# Side-chain swaps in a minibinder against a TusA-related sulfurtransferase

Target, a TusA-related sulfurtransferase from Paucidesulfovibrio: MSQEPTPIDVRHVVCNLTPTILAHLDQADKEPGTRVIFQIRQGIQLEMGSAFGTLEGWTLEMASQIGHDVLCFTRQKARRDVPDLNLLDY

Starting binder, 67 residues: GSGKLIYKEEDFKNPEQYRIFQAFLRIERKSLRQAGLDPDEVSEEEIQQMAMMNFQYLIEWLEKKNA

Structure prediction before any mutation:
């Protein structure tokens, strides 16, 4: 039915978590519906949602599993006019 | 900029950026607890610097995407 990509295990990443996540998003196919899934350390999904939940072009879903949490980014159709994020300028 | 030890809301372009930085601060503190350390006994400046590193990387990545 659904084919899910293999999760990327970043539970052991200490210093470079943000660059690692973003590099995988950069490498991913940008076709709408593409999914990138990470296994993260348990207990930080709310904070990860706050930091990465509003990236332009990606929708973030989170889940808890035994021994780890999961971040699932799904590629959205790009908007042509203005990014949905107001992070860079107001 | 460089050399700041503790970041405050006015150091950020807008409230959303500060909120994201605060999320990285919480991630760093939680990571210390998971390693068996007390965040209150670790240098706050070091925690702030680690959170700022993640925040700056994210912001610079976003800037490249919108260039």
């Amino acid at each position: 039915m659904s084919q899910e990509p293999t999760p990327i295990d970043v539970r052991h990443v200490v210093c470079n978590l943000t660059p690692t996540i973003l590099a995988h998003l950069d490498q991913a196919d940008k076709e709408p519906g593409t999914r990138v899934i990470f296994q993260i350390r348990q207990g930080i999904q709310l904070e990860m949602g706050s930091a990465f939940g509003t990236l332009e072009g990606w929708t973030l879903e989170m889940a808890s599993q035994i021994g780890h949490d999961v971040l699932c980014f799904t590629r959205q159709k790009a908007r042509r006019d203005v990014p949905d994020l107001n992070l860079l300028d107001y | 900029g460089s050399g700041k030890l503790i970041y405050k809301e006015e150091d950020f372009k807008n409230p959303e950026q500060y909120r994201i930085f605060q999320a990285f601060l919480r991630i760093e503190r939680k990571s210390l607890r998971q390693a068996g350390l007390d965040p209150d006994e670790v240098s706050e400046e070091e925690i702030q610097q680690m959170a700022m590193m993640n925040f700056q990387y994210l912001i610079e990545w976003l800037e490249k995407k919108n260039a």

The binder lays two helices across the target. Helix 1 runs past target R41, I44, E47, A51 and L87, while helix 2 covers target T18, P19, L22 and D26. All structures here are computed, and every effect on binding is a prediction, not a measurement.

Each mutant is built on and compared with the template, the best design so far. Swap positions always refer to the binder.

## 1. Positions 23 and 61

The swaps are A to I at position 23 and W to Y at position 61. A23 touches target E47; W61 rests on target L22, L55 and D26 and hydrogen-bonds to D26.

The result is a large predicted loss. I23 adds target S50, but Y61 keeps only L22, and several contacts elsewhere disappear. The smaller ring probably cannot span the patch that tryptophan covers.

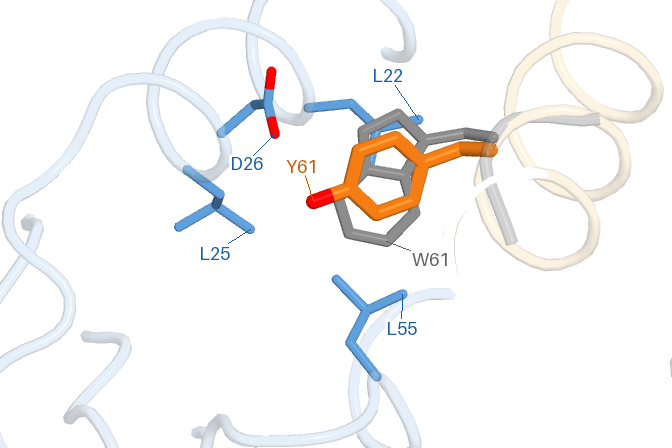
W to Y at position 61 near target L22, D26 and L55, with the old side chain gray, the new one orange and target residues blue. The close-ups each come from a single predicted structure, whose polar contacts are dashed; the text goes by what most predictions agree on, which may be fewer bonds.

## 2. Positions 53 and 54

This mutant combines M to F at position 53 with N to R at position 54. M53 has no steady contact, while N54 hydrogen-bonds to target T18.

By the model, it is far less likely to bind. No reliable placement emerges, so new contacts cannot be read. A long, charged arginine may not fit where asparagine meets T18.

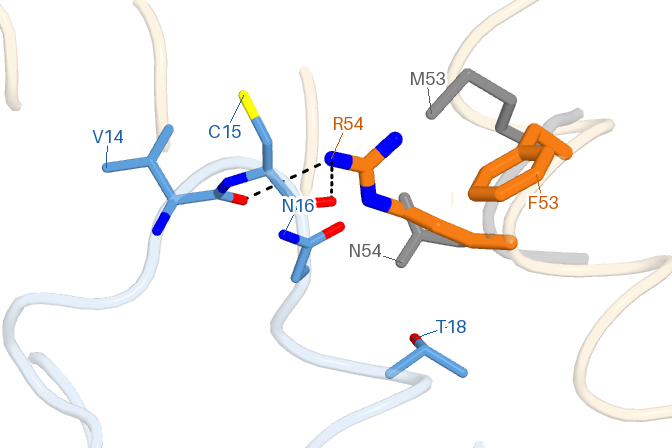
M to F at position 53 and N to R at position 54, with target V14, C15, N16 and T18.

## 3. Positions 31 and 57

Here the swaps are S to I at position 31 and Y to H at position 57. S31 hydrogen-bonds to target R41, and Y57 lies against target T18, P19 and L22.

Predicted binding holds steady, and the template stays. I31 packs against target V14 and R41, while H57 retains only P19. The effects may be small, or may cancel.

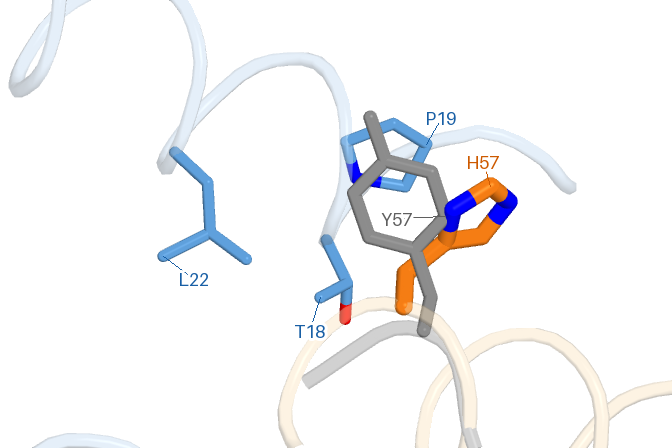
Y to H at position 57, with target T18, P19 and L22.

## 4. Positions 23 and 28

A to I at position 23 is paired with E to Q at position 28. A23 touches target E47; E28 has no lasting partner.

The pair brings a predicted gain and becomes the template. I23 reaches target E47 and S50, and Q28 hydrogen-bonds to the target V14 backbone, plausibly because an amide can donate a hydrogen bond where a carboxylate cannot. Binder L32, M50 and M53 also meet target V14, C15 and N16, though S31 loses its bond to target R41. Neither swap earns sole credit, but I23's presence here points to Y61 as the problem in mutant 1.

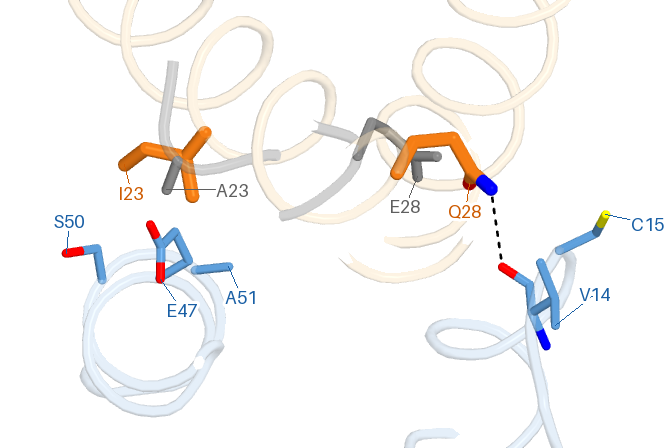
A to I at position 23 and E to Q at position 28, with target V14, E47 and S50.

## 5. Positions 24 and 28

The swaps are F to Q at position 24 and Q to H at position 28. F24 sits on target A51 and F52, and Q28 bonds to the target V14 backbone.

The model sees little difference, so the template is kept. The binder shifts, with Q24 hydrogen-bonding to target T18 and H28 keeping the V14 bond while touching target C15. These contacts may offset the lost aromatic packing.

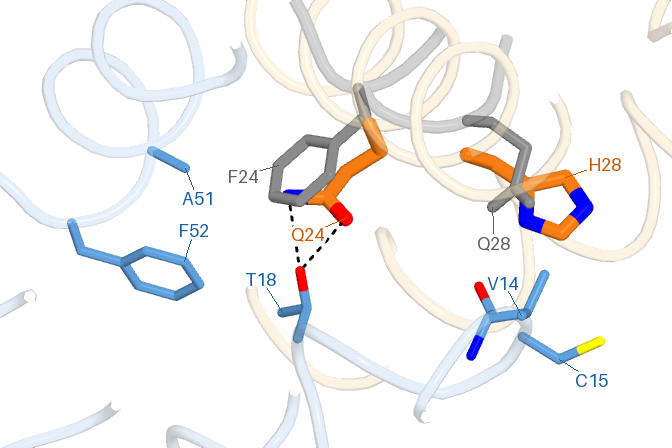
F to Q at position 24 and Q to H at position 28, with target V14, T18, A51 and F52.

## 6. Positions 56 and 57

Q to K at position 56 joins Y to H at position 57. Q56 has no steady contact, whereas Y57 touches target T18, P19 and L22.

This mutant is about as likely to bind as the template, by the model. K56 finds no partner and H57 again touches only P19, suggesting that tyrosine's wider reach is dispensable.

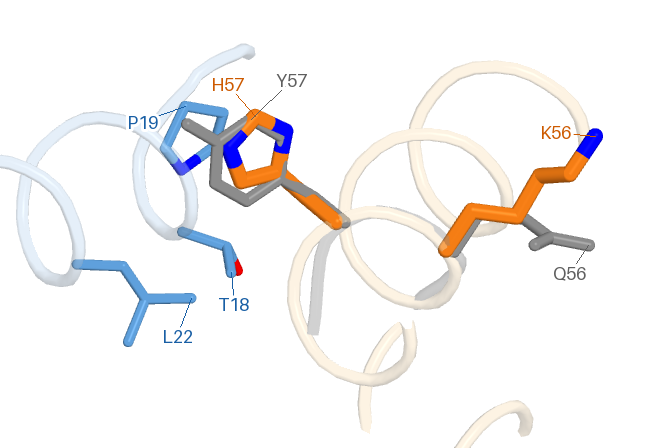
Q to K at position 56 and Y to H at position 57, with target T18, P19 and L22.

## 7. Positions 26 and 62

This mutant carries R to A at position 26 and L to F at position 62. R26 forms a salt bridge with target E47, and L62 packs against target L88.

A large predicted loss follows. A26 only grazes E47, F62 meets target L85 and L87 instead, and binder W61 loses its packing on target D26. The missing charge, the bulkier ring or both could be responsible.

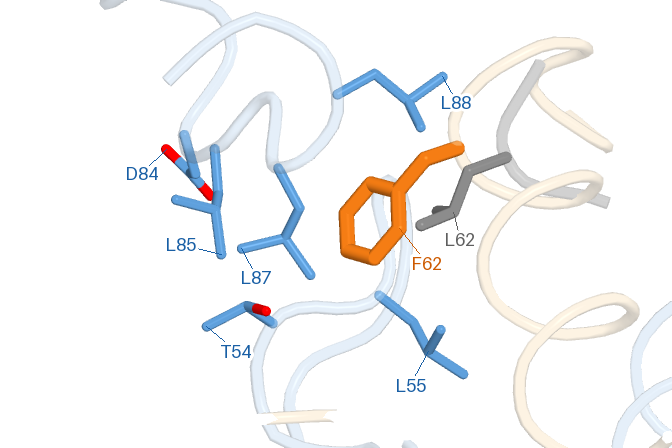
L to F at position 62, with target L85, L87 and L88.

## 8. Positions 27 and 34

The swaps are I to L at position 27 and Q to F at position 34. I27 touches target E47 and M48; Q34 lies on target R41 and bonds to the Q42 backbone.

Predicted binding is essentially unchanged, and neither swap is kept. L27 adds target I44, and F34 packs on R41 and I44, perhaps compensating for the lost hydrogen bond.

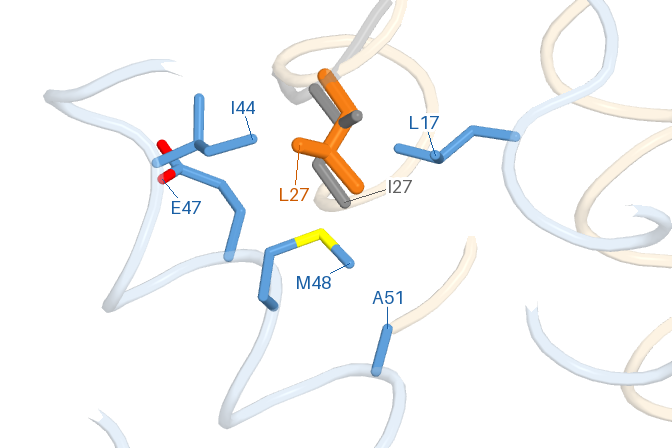
I to L at position 27, with target I44, E47 and M48.

## 9. Positions 53 and 66

M to Y at position 53 comes with N to D at position 66. M53 touches target N16 and P19, and N66 touches target L88.

The model rates this mutant less likely to bind. Y53 keeps the same partners, but D66 sits near target E56, making repulsion between the acids a plausible cause.

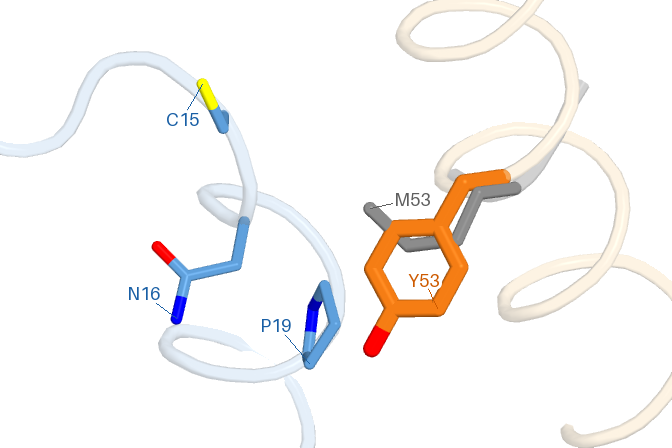
M to Y at position 53, with target C15, N16 and P19.

## 10. Positions 31 and 34

The swaps are S to I at position 31 and Q to D at position 34. S31 now only brushes target V14 and R41, while Q34 contacts R41 and the target Q42 backbone.

This is a predicted gain, and both swaps enter the template. I31 packs against V14, R41 and target I44, and D34 forms a salt bridge with R41. Nonpolar packing beside a charge pair likely suits this patch. Since I31 also appeared in the neutral mutant 3, its benefit alone is uncertain.

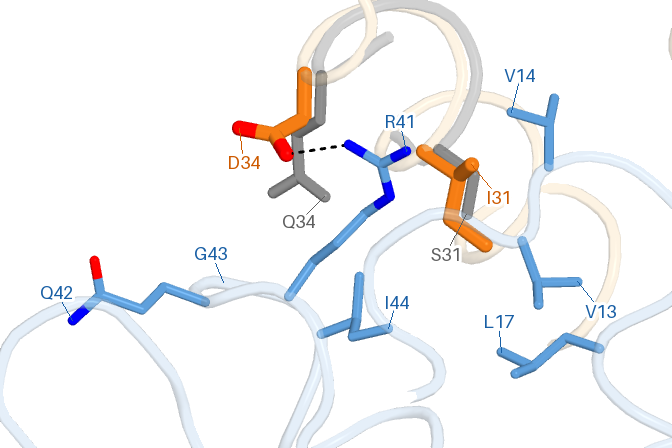
S to I at position 31 and Q to D at position 34, with target V14, R41 and I44.

## 11. Positions 34 and 54

D to N at position 34 accompanies N to D at position 54. D34 pairs with target R41; N54 hydrogen-bonds to target T18 and to the backbones of C15 and T18.

The exchange gives a predicted loss. N34 replaces the salt bridge with a hydrogen bond, and D54 keeps T18 but loses C15, probably for lack of an amide donor. Either could matter.

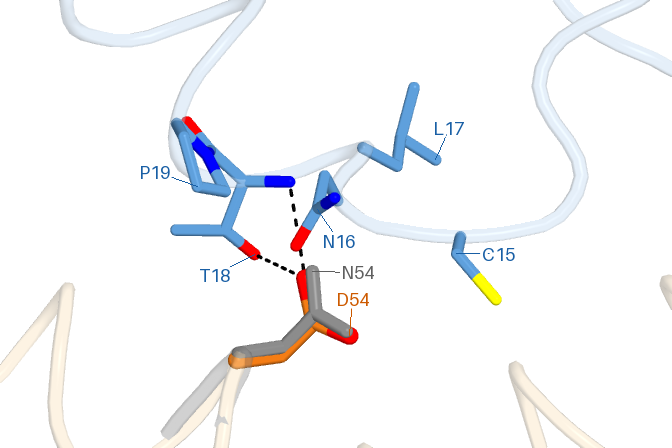
N to D at position 54, with target C15 and T18.

## 12. Positions 28 and 66

The swaps are Q to R at position 28 and N to P at position 66. Q28 bonds to the target V14 backbone, and N66 rests on target P83 and L88.

Binding becomes much less likely, by the model. R28 preserves the V14 bond, but P66 has no steady partner and binder K65 loses its salt bridge to target D26. Proline may distort the end of helix 2.

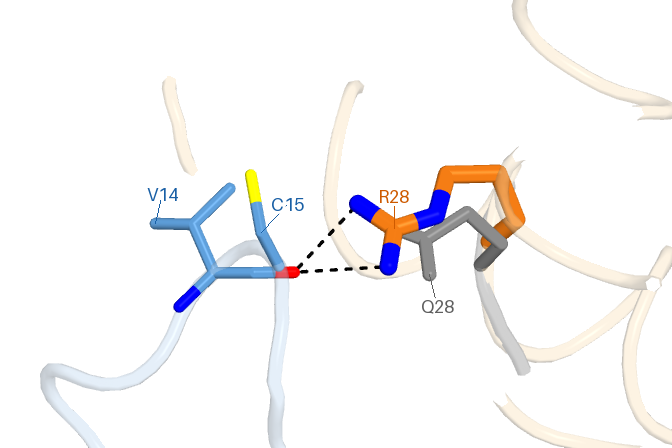
Q to R at position 28, with target V14 and C15.

## 13. Positions 17 and 54

Q to L at position 17 is combined with N to T at position 54. Q17 hydrogen-bonds to the target L87 backbone, and N54 to target C15 and T18.

The predicted loss is large, and the model cannot place the binder with confidence. Removing both amides may release two separate anchors.

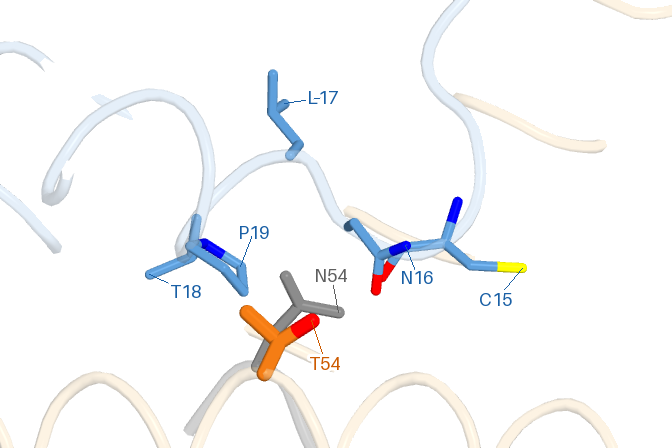
N to T at position 54, with target C15 and T18.

## 14. Positions 16 and 63

Two acids shorten: E to D at position 16 and E to D at position 63. E16 touches target N86 and L87, while E63 skims target L88.

The prediction hardly moves, leaving the template in place. D16 loses its contacts and D63 still skims L88, so both positions appear peripheral.

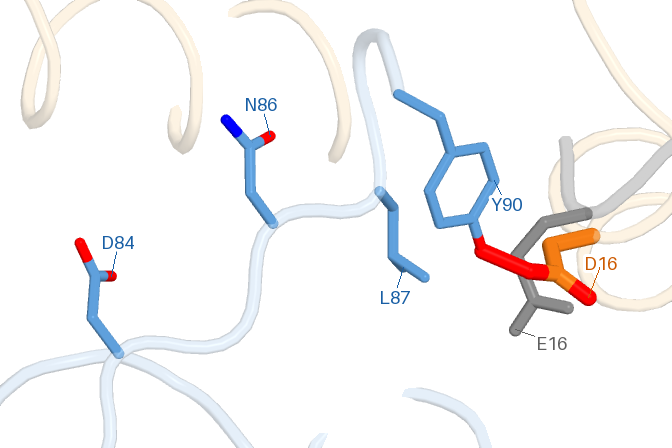
E to D at position 16, with target N86 and L87.

## 15. Positions 17 and 23

The swaps are Q to L at position 17 and I to M at position 23. Q17 bonds to the target L87 backbone, and I23 touches target E47 and S50.

The mutant shows a predicted loss. M23 keeps both partners, while L17 packs against L87 without the hydrogen bond, the likelier cost. The steeper drop in mutant 13 suggests that T54 did additional harm there.

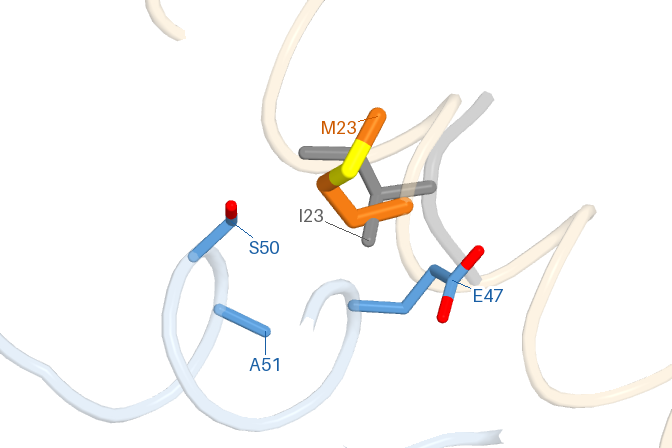
I to M at position 23, with target E47, S50 and A51.

## 16. Positions 26 and 66

R to K at position 26 is paired with N to M at position 66. R26 now makes only faint contact with target E47, and N66 rests on target P83 and L88.

Modeled binding stays level, and the template stands. K26 packs against E47, and M66 keeps both partners. Retaining the positive charge at 26 and a neutral, helix-compatible residue at 66 may explain the tolerance.

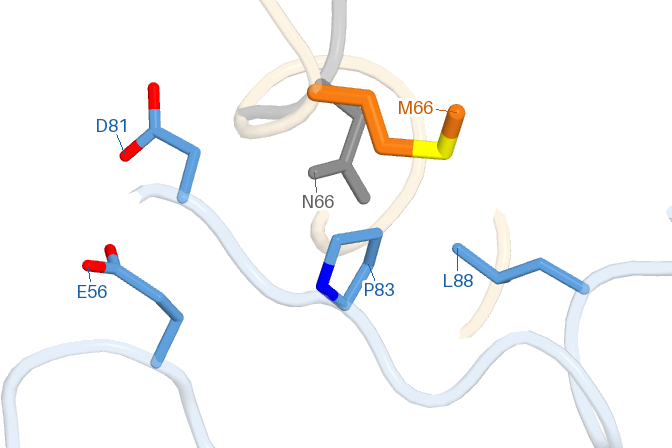
N to M at position 66, with target E56, P83 and L88.

## 17. Positions 14 and 62

The swaps are N to V at position 14 and L to D at position 62. N14, in a loop, hydrogen-bonds to the backbones of target N86 and L87; L62 lightly touches target L55, L87 and L88.

By the model, this mutant is less likely to bind. Neither new residue holds a contact. Valine's side chain cannot hydrogen-bond, and aspartate probably suits the leucine-rich surroundings poorly.

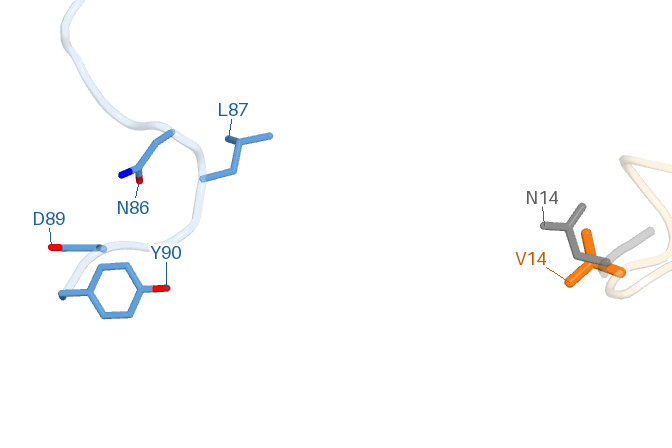
N to V at position 14, with target N86 and L87.

## What the target favors

The best design is mutant 10, with I23, Q28, I31 and D34. It has a confidently modeled interface and a large predicted gain over the start.

Final binder: GSGKLIYKEEDFKNPEQYRIFQIFLRIQRKILRDAGLDPDEVSEEEIQQMAMMNFQYLIEWLEKKNA

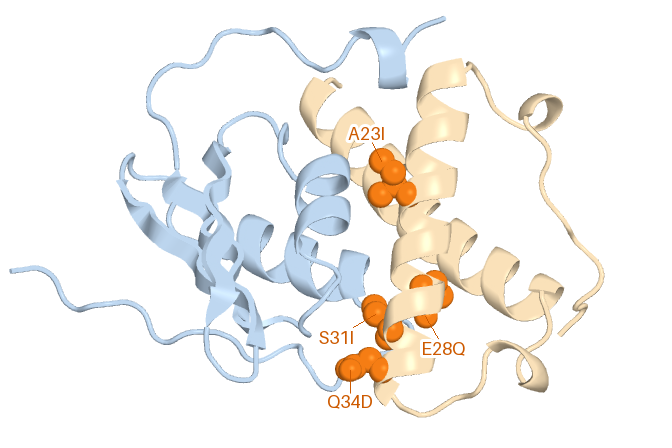
The whole final complex, with the target pale blue, the binder pale orange and side chains that differ from the start as orange spheres.

Because swaps came in pairs, individual preferences are inferences. The predictions favor hydrogen-bond donors facing exposed target backbone: binder N14 and Q17 at target N86 and L87, Q28 at target V14, and N54 at target C15 and T18. They favor aliphatic side chains at binder positions 23, 27 and 31, and tryptophan at 61 over target L22, D26 and L55. Charge pairs complete the interface, with binder D34 at target R41, K30 at target E47 and K65 at target D26, though the last two positions are never varied.

Binder positions 16, 56, 57 and 63 appear tolerant of the swaps tried. The predictions argue against replacing N54 or W61, placing nonpolar residues at 14 or 17, stripping the long basic side chain from 26, and using phenylalanine or aspartate at 62 or proline or aspartate at 66.